# Minibinder replacements against a Ciona intestinalis SCP domain-containing protein

The binder covered an exposed strand of the target, a long stretch of loop with a short helical turn, and neighbouring helices bearing aromatic and charged side chains. The target was an SCP domain-containing protein from Ciona intestinalis, and the binder was a 78-residue miniprotein.

Target sequence: MRNRGQSLTFADQCLNAHNYYRCLHSSPRVVYDAALQRNAQRYANKLPTMDSIIPSQIGMDRDFGVGENIAWRISPFEMFTVDRAIAGWYAEGLDYNFMTPQLSERTAHFTQMIWKETHSIGCGIKTHKDETYIVVQYRGAGN

Starting binder: MIRVRATLYDAEGRFLDERIVEFPDRISFRDLLKQLLDAFGVDPLDLIIDVLPRSITVRKDGRPIVSIALERVSPRRR

Structure prediction before any mutation:
Amino acid sequence: MRNRGQSLTFADQCLNAHNYYRCLHSSPRVVYDAALQRNAQRYANKLPTMDSIIPSQIGMDRDFGVGENIAWRISPFEMFTVDRAIAGWYAEGLDYNFMTPQLSERTAHFTQMIWKETHSIGCGIKTHKDETYIVVQYRGAGN
Amino acid sequence: MIRVRATLYDAEGRFLDERIVEFPDRISFRDLLKQLLDAFGVDPLDLIIDVLPRSITVRKDGRPIVSIALERVSPRRR
Repeated sequence: MRNRGQSLTFADQCLNAHNYYRCLHSSPRVVYDAALQRNAQRYANKLPTMDSIIPSQIGMDRDFGVGENIAWRISPFEMFTVDRAIAGWYAEGLDYNFMTPQLSERTAHFTQMIWKETHSIGCGIKTHKDETYIVVQYRGAGN
Repeated sequence: MIRVRATLYDAEGRFLDERIVEFPDRISFRDLLKQLLDAFGVDPLDLIIDVLPRSITVRKDGRPIVSIALERVSPRRR
């Protein structure tokens, strides 16, 4: 990431990857939202600690609030990047196209990424020891 | 206590197991995920764990190996 003349921020990587995949599905482009970015980063910073409130996200509001994709990786050997998280979420779409509706919970990361009513995103990342947490929040929640 | 019905599926989306898992009202993201994965014997080392409010997907080399559907259930008594 130290190429002269080209500097890709985490935000740029996250936004560009989403818009690449959204284009493949004729979903409108999303814009980066500074408030979502701050909230996503604040939440990512909390995920390694005991004060995270995960149970409050189960059954979260879908039509009026913020959608969210979270990826967690523990590896002492490899850095976890937003491109890898997003590619993984997108890969759910292969299963979606060939599987029954009973698998919608298995494809929900994919459908959130390409949700046509989503208009803006914000992304956060936190590395703590061998663990990396990536959080993307979506205004115009899917699913 | 928060009660969650967790349903485990294999890579092809076939049902494997289901259980009710209970969590304290305050628990870390990390600890909650570890408890869910431990309940089904899944070790997250060198894997990617994708999380939504209603689902968890465990991936190896970009492909799901199992997934867990989540449904919050009413407490019976607490």

All structures and outcomes described here were unverified predictions from a structural model, not measurements. Each candidate carried replacements in the binder and was compared with the baseline, the best design up to that point.

## Leu32Ala and Arg72Phe

Leu32, in the binder's helix, lay against target Pro55, while Arg72 grazed target Ile58. Judged against the baseline, the pair conferred diminished predicted binding.

Phe72 settled against target Ile53 and Ile54, but Ala32 only brushed Ile53. The new aromatic contact may not have repaid the loss of leucine's hydrophobic bulk, and the starting design remained the baseline.

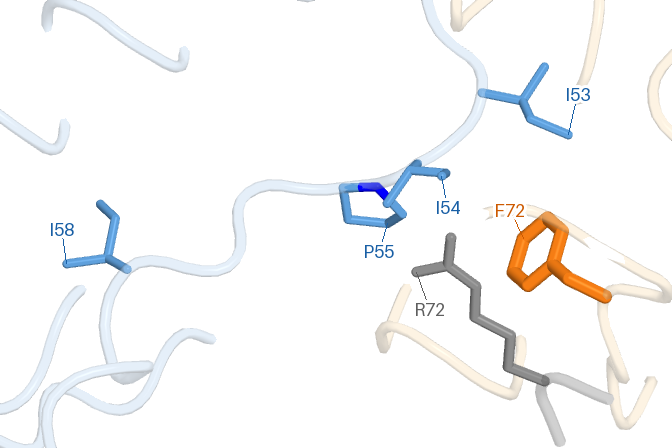
Arg72Phe near target Ile53, Ile54, Pro55 and Ile58, with the old side chain gray, the new one orange and target residues blue. In every panel, a dashed line is a polar contact in that particular model; the text goes by what most predictions agree on, which may be fewer bonds.

## Asp10Tyr and Ile49Val

Asp10 lightly touched target Arg106. Ile49, in the binder's third strand, paired its backbone with target Trp72 and leaned on that side chain. Carrying both replacements, the binder was predicted to attach far less firmly.

No reliable binding arrangement emerged, and both were discarded. Either the bulky tyrosine or a disturbance of the strand pairing could have been responsible.

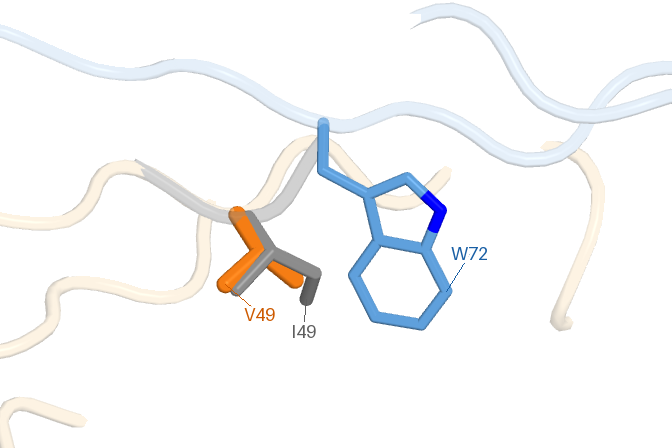
Ile49Val beside target Trp72.

## Ile49Met and Asp50Glu

Beside Ile49 and its partner, target Trp72, binder Asp50 hydrogen-bonded to target Trp89, touched His109 and sat near the like-charged Glu92. The replacements left the modelled hold on the target much looser.

The model could not place this candidate with confidence, and it was set aside. Methionine lacks isoleucine's strand-favoring branch, and glutamate might have carried the negative charge closer to target Glu92.

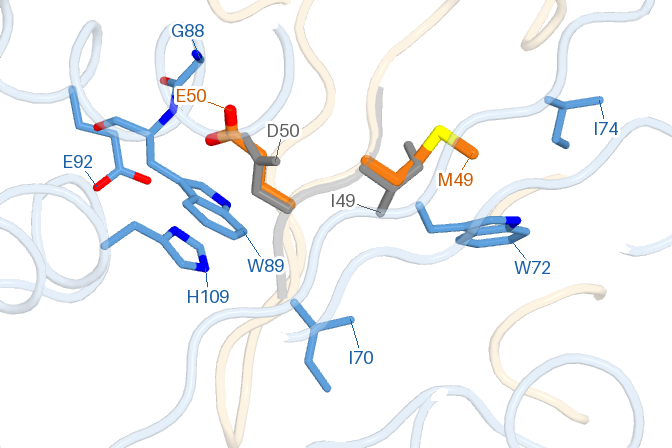
Ile49Met and Asp50Glu among target Ile70, Trp72, Trp89, Glu92 and His109.

## Phe29Leu and Asp50Asn

Phe29, in the binder's helix, rested on target Leu47, Ile70 and Tyr133, while Asp50 met target Trp89 and His109 near Glu92. Together, these replacements favored binding in the prediction, and the candidate became the baseline.

Leu29 contacted target Leu47, Pro55, Ile58 and Ile70. Asn50 kept the hydrogen bond to target Trp89 without the negative charge, and binder Thr57 gained one to target Glu92. Relief of repulsion was a plausible cause, though leucine's fit may also have helped.

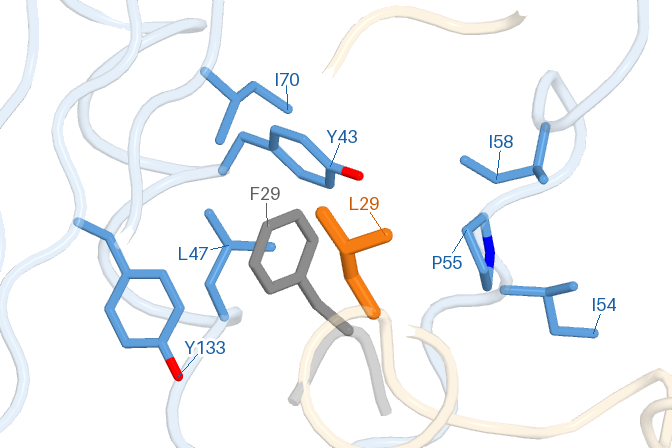
Phe29Leu among target Leu47, Pro55, Ile58, Ile70 and Tyr133.

## Glu12Gln and Ser28Ala

Glu12 skimmed target Arg106, and Ser28, just before the binder's helix, hydrogen-bonded to the backbone of target Thr49. Given these replacements, predicted binding dropped sharply, so neither was kept.

The binder moved on the target. Gln12 had no lasting partner, Ala28 only brushed target Met50 to Ser52, and binder Leu29 left target Leu47 and Pro55. Losing the serine hydroxyl may have unsettled the start of the helix.

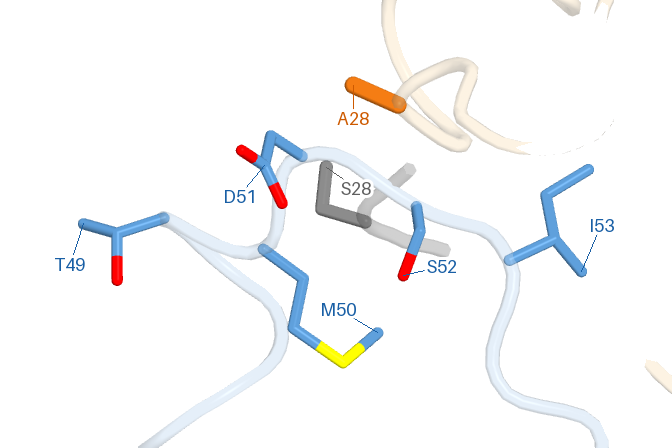
Ser28Ala beside target Thr49, Met50, Asp51, Ser52 and Ile53.

## Ile2Val and Asp46Glu

Ile2 touched target Ile54. Asp46, in the loop before the binder's third strand, hydrogen-bonded with target Arg73, Ile74 and Ser75. Against the baseline, the pair conferred improved predicted binding and was carried forward.

Val2 lay against target Pro55. Glu46 kept the hydrogen bonds, reached target Phe77 and formed a salt bridge with Arg73. Its extra length probably outweighed a closer approach to negatively charged target Glu78, although valine's share was not separated.

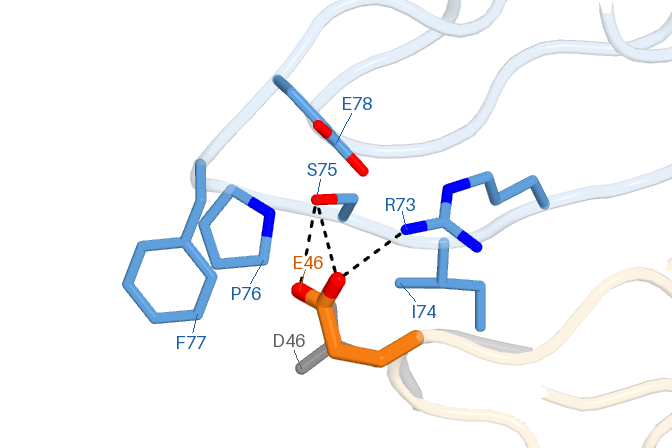
Asp46Glu alongside target Arg73, Ile74, Ser75, Phe77 and Glu78.

## Glu12Arg and Lys34Phe

Glu12 by then had no consistent partner, while Lys34, in the binder's helix, lay against target Trp72. With these replacements, the binder was expected to attach more firmly, and the candidate became the baseline.

Arg12 also stayed clear of the target, but Phe34 covered both target Trp72 and Ile74. An aromatic ring likely suited this hydrophobic patch better than a charged chain, though the charge reversal at 12 could have contributed indirectly.

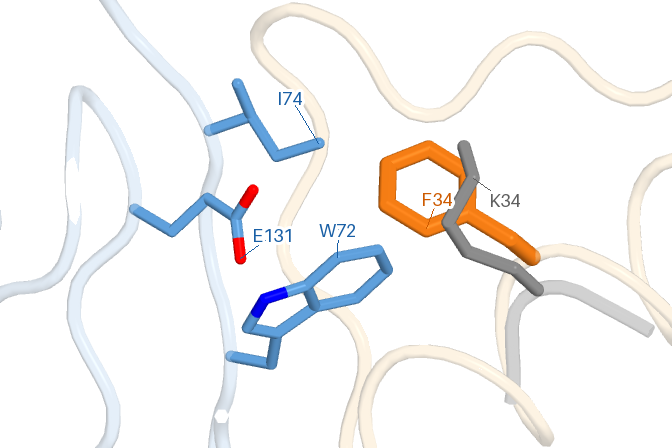
Lys34Phe near target Trp72, Ile74 and Glu131.

## Val42Ile and Thr57Val

Val42 made no regular contact. Thr57, in the binder's fourth strand, hydrogen-bonded to target Glu92 and touched Arg106. The replacements left the predicted hold about as it was, and the baseline stood.

Ile42 remained out of contact, and Val57 only grazed target Glu92 and Tyr96. The threonine's hydrogen bond appeared dispensable.

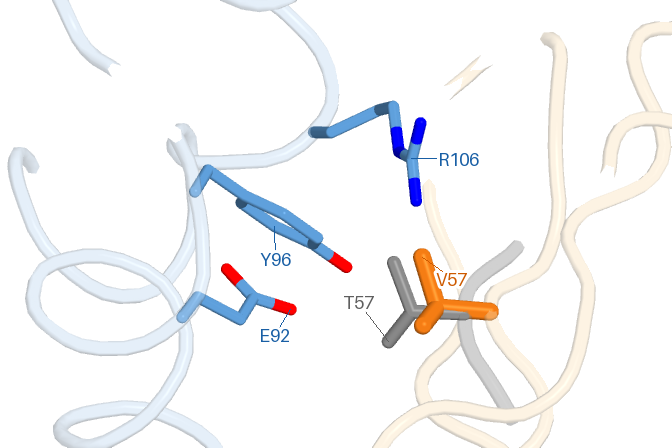
Thr57Val near target Glu92, Tyr96 and Arg106.

## Leu47Val and Ile49Val

Binder Leu47 brushed target Trp72, Arg73 and Ile74, while Ile49 paired with Trp72. This combination strongly disfavored binding in the model and was rejected.

Val49 retained the pairing and Val47 grazed target Arg73, yet the binder shifted, pulling its Val2 and Phe23 off target Pro55. The local contacts did not explain so large a loss.

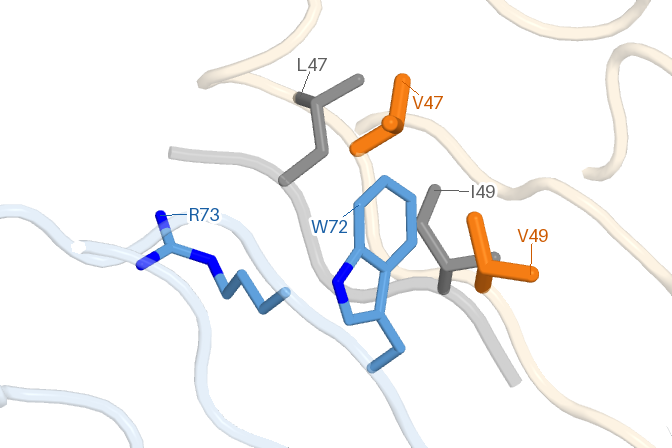
Leu47Val and Ile49Val beside target Trp72 and Arg73.

## Arg26Gly and Ser28Phe

Arg26 hydrogen-bonded to the backbone of target Asp51 and touched Ile54. Ser28 lay against target Thr49 and bonded through its backbone to Asp51. With both replaced, computed binding fell steeply, and the baseline was retained.

No dependable complex was found. Glycine may have loosened this binder loop, while phenylalanine, like alanine earlier, removed the small polar side chain at 28.

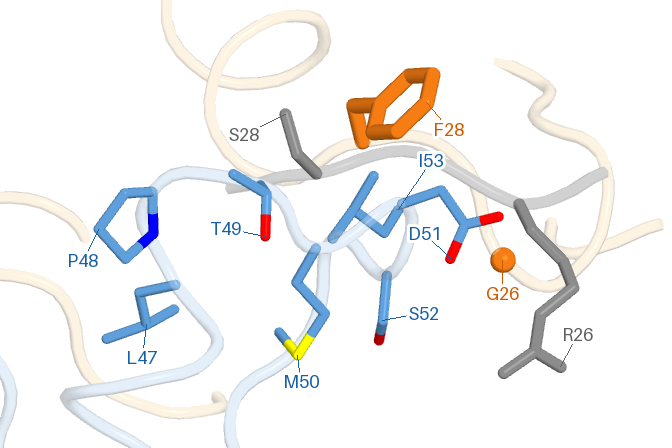
Arg26Gly and Ser28Phe near target Leu47 through Ile53.

## Arg59Leu and Arg72Asn

Arg59 formed a salt bridge with target Asp95, and Arg72 touched target Ser56 and hydrogen-bonded to its backbone. Judged against the baseline, the pair conferred essentially no change in predicted binding and was not adopted.

Asn72 preserved the Ser56 interactions, and Leu59 rested on target Gly88. Binder Asn50 gained contacts with target Gly88 and Glu92, perhaps offsetting the lost salt bridge.

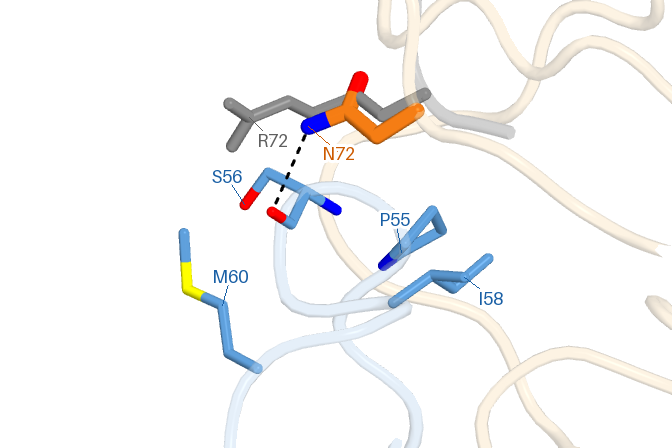
Arg72Asn near target Pro55, Ser56, Ile58 and Met60.

## Leu47Lys and Leu52Pro

Binder Leu47 skimmed the target's strand, while Leu52, in the third strand, nestled against target Glu105, Ala108 and His109. Carrying these replacements, the binder was predicted to attach much less firmly, and both were dropped.

The binder was displaced, and neither new residue held a contact. Proline probably distorted the strand and gave up leucine's fit, though lysine may also have done harm.

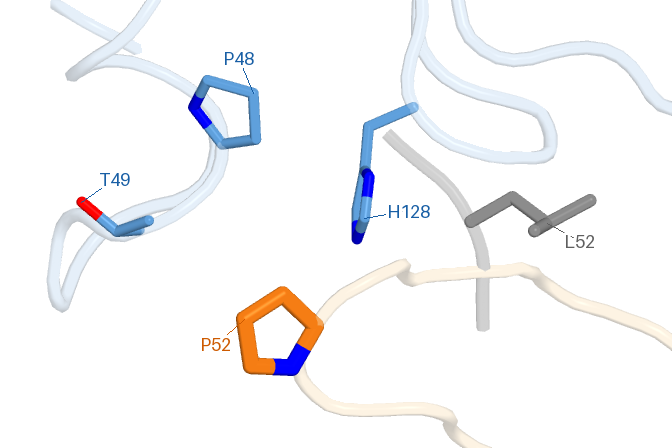
Leu52Pro, with the old binder laid onto the new pose, near target Pro48, Thr49 and His128.

## Ser55Gly and Thr57Val

Ser55 made glancing contact with target Glu105, and Thr57 met target Glu92 and Arg106. The pair left the modelled hold roughly unchanged, so the baseline stayed.

Gly55 lost touch with the target, and Val57 just reached target Glu92. Again, the hydroxyls on this strand seemed to add little.

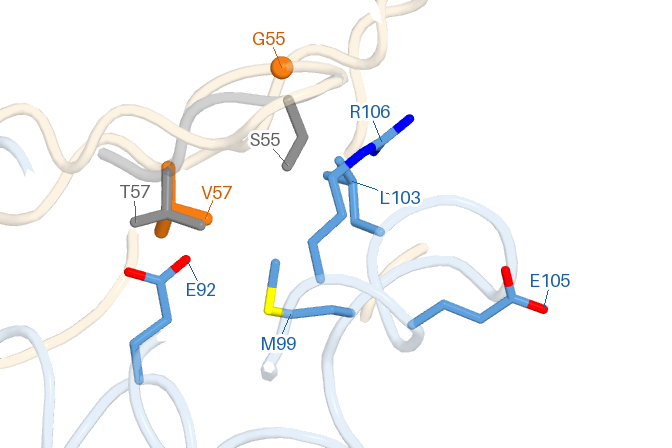
Ser55Gly and Thr57Val near target Glu92, Leu103, Glu105 and Arg106.

## Phe23Leu and Ile49Ala

Phe23, in the binder's second strand, rested on target Pro55, and Ile49 on target Trp72. These replacements disfavored predicted binding and were not kept.

Both new residues retained those partners, and Ala49 kept its backbone pairing, but binder Pro44 and Leu45 lost target Ile74. Smaller side chains may have buried less surface. Since the valine candidates had fared worse still, size at 49 could not explain the whole series.

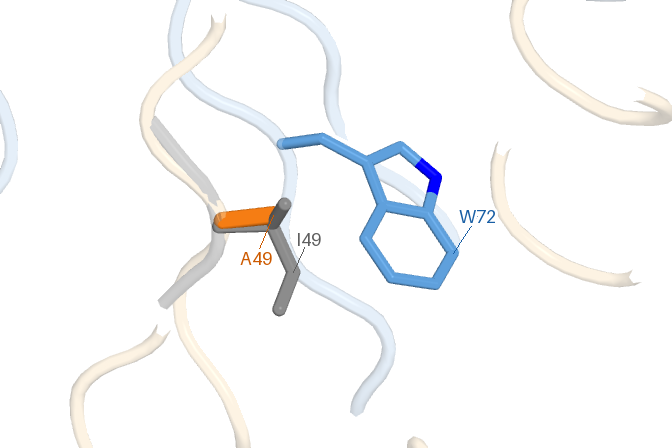
Ile49Ala beside target Trp72.

## Leu52Ile and Leu70Ser

Leu52 sat against target Glu105, Ala108 and His109, and Leu70, in the binder's fifth strand, against target Ile58. Given these replacements, expected binding dropped greatly, and the baseline held.

The prediction settled on no trustworthy arrangement. Isoleucine, like proline, may have lacked the shape needed at 52, while serine removed a hydrophobic partner for target Ile58.

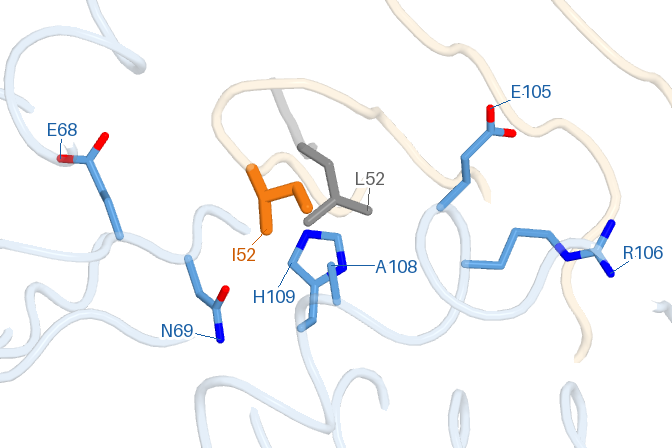
Leu52Ile among target Asn69, Glu105, Arg106, Ala108 and His109.

## Leu37Ser and Ile48Tyr

Leu37, in the binder's helix, grazed target Trp72, and Ile48 fitted against target Arg73 and Phe80. Relative to the baseline, the pair conferred greatly diminished predicted binding and was discarded.

The binder's position became uncertain. Tyrosine may have crowded the strand pairing, or serine may have weakened the binder's own core.

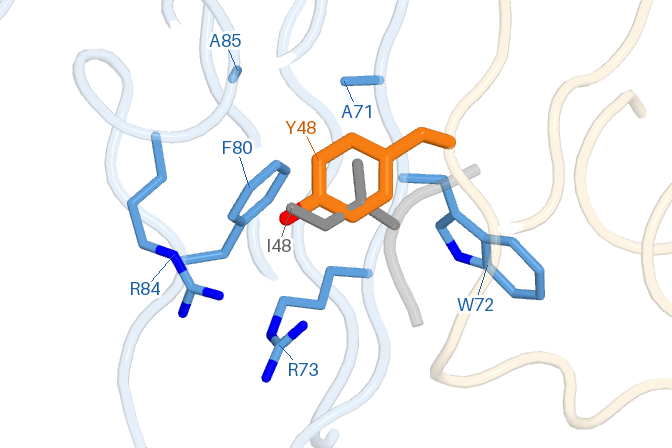
Ile48Tyr, with the variant laid onto the earlier design's pose, near target Trp72, Arg73, Phe80 and Arg84.

## The resulting design and the target's preferences

The best design carried Ile2Val, Glu12Arg, Phe29Leu, Lys34Phe, Asp46Glu and Asp50Asn. It was predicted to bind far better than the start, with a confidently modelled interface.

Final binder: MVRVRATLYDARGRFLDERIVEFPDRISLRDLLFQLLDAFGVDPLELIINVLPRSITVRKDGRPIVSIALERVSPRRR

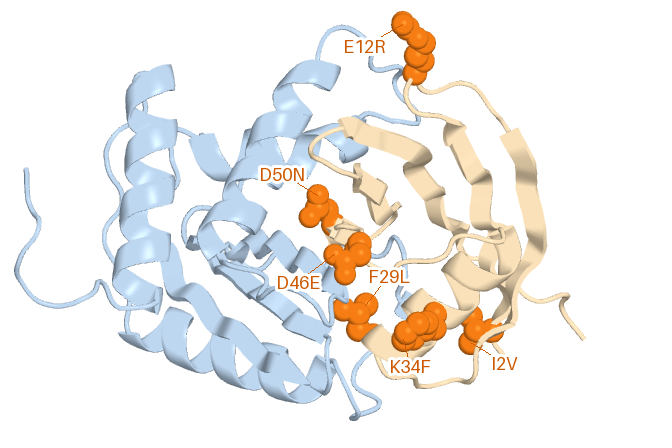
The final complex, with the target pale blue, the binder pale orange and side chains that differ from the start as orange spheres.

The predictions favored a binder strand paired with target Ile70 to Ile74, keeping Ile48, Ile49, Val51 and Leu52 as its hydrophobic contacts. Along it, they favored neutral, hydrogen-bonding asparagine at 50, near target Trp89 and Glu92, and glutamate at 46, long enough to reach target Arg73. In the binder's helix, they favored leucine at 29 against target Leu47 and phenylalanine at 34 over target Trp72 and Ile74. Arg26 and Ser28 supplied polar contacts to the target loop around Asp51, with Val2 and Phe23 covering target Pro55.

Binder positions 55, 57 and 59 appeared tolerant, and 72 accepted asparagine. Because replacements came in pairs, individual effects remained inferences, but the predictions argued against an acidic side chain at 50, losing serine at 28, shrinking hydrophobic side chains at the interface, and reshaping positions 47 to 49 or 52, even conservatively.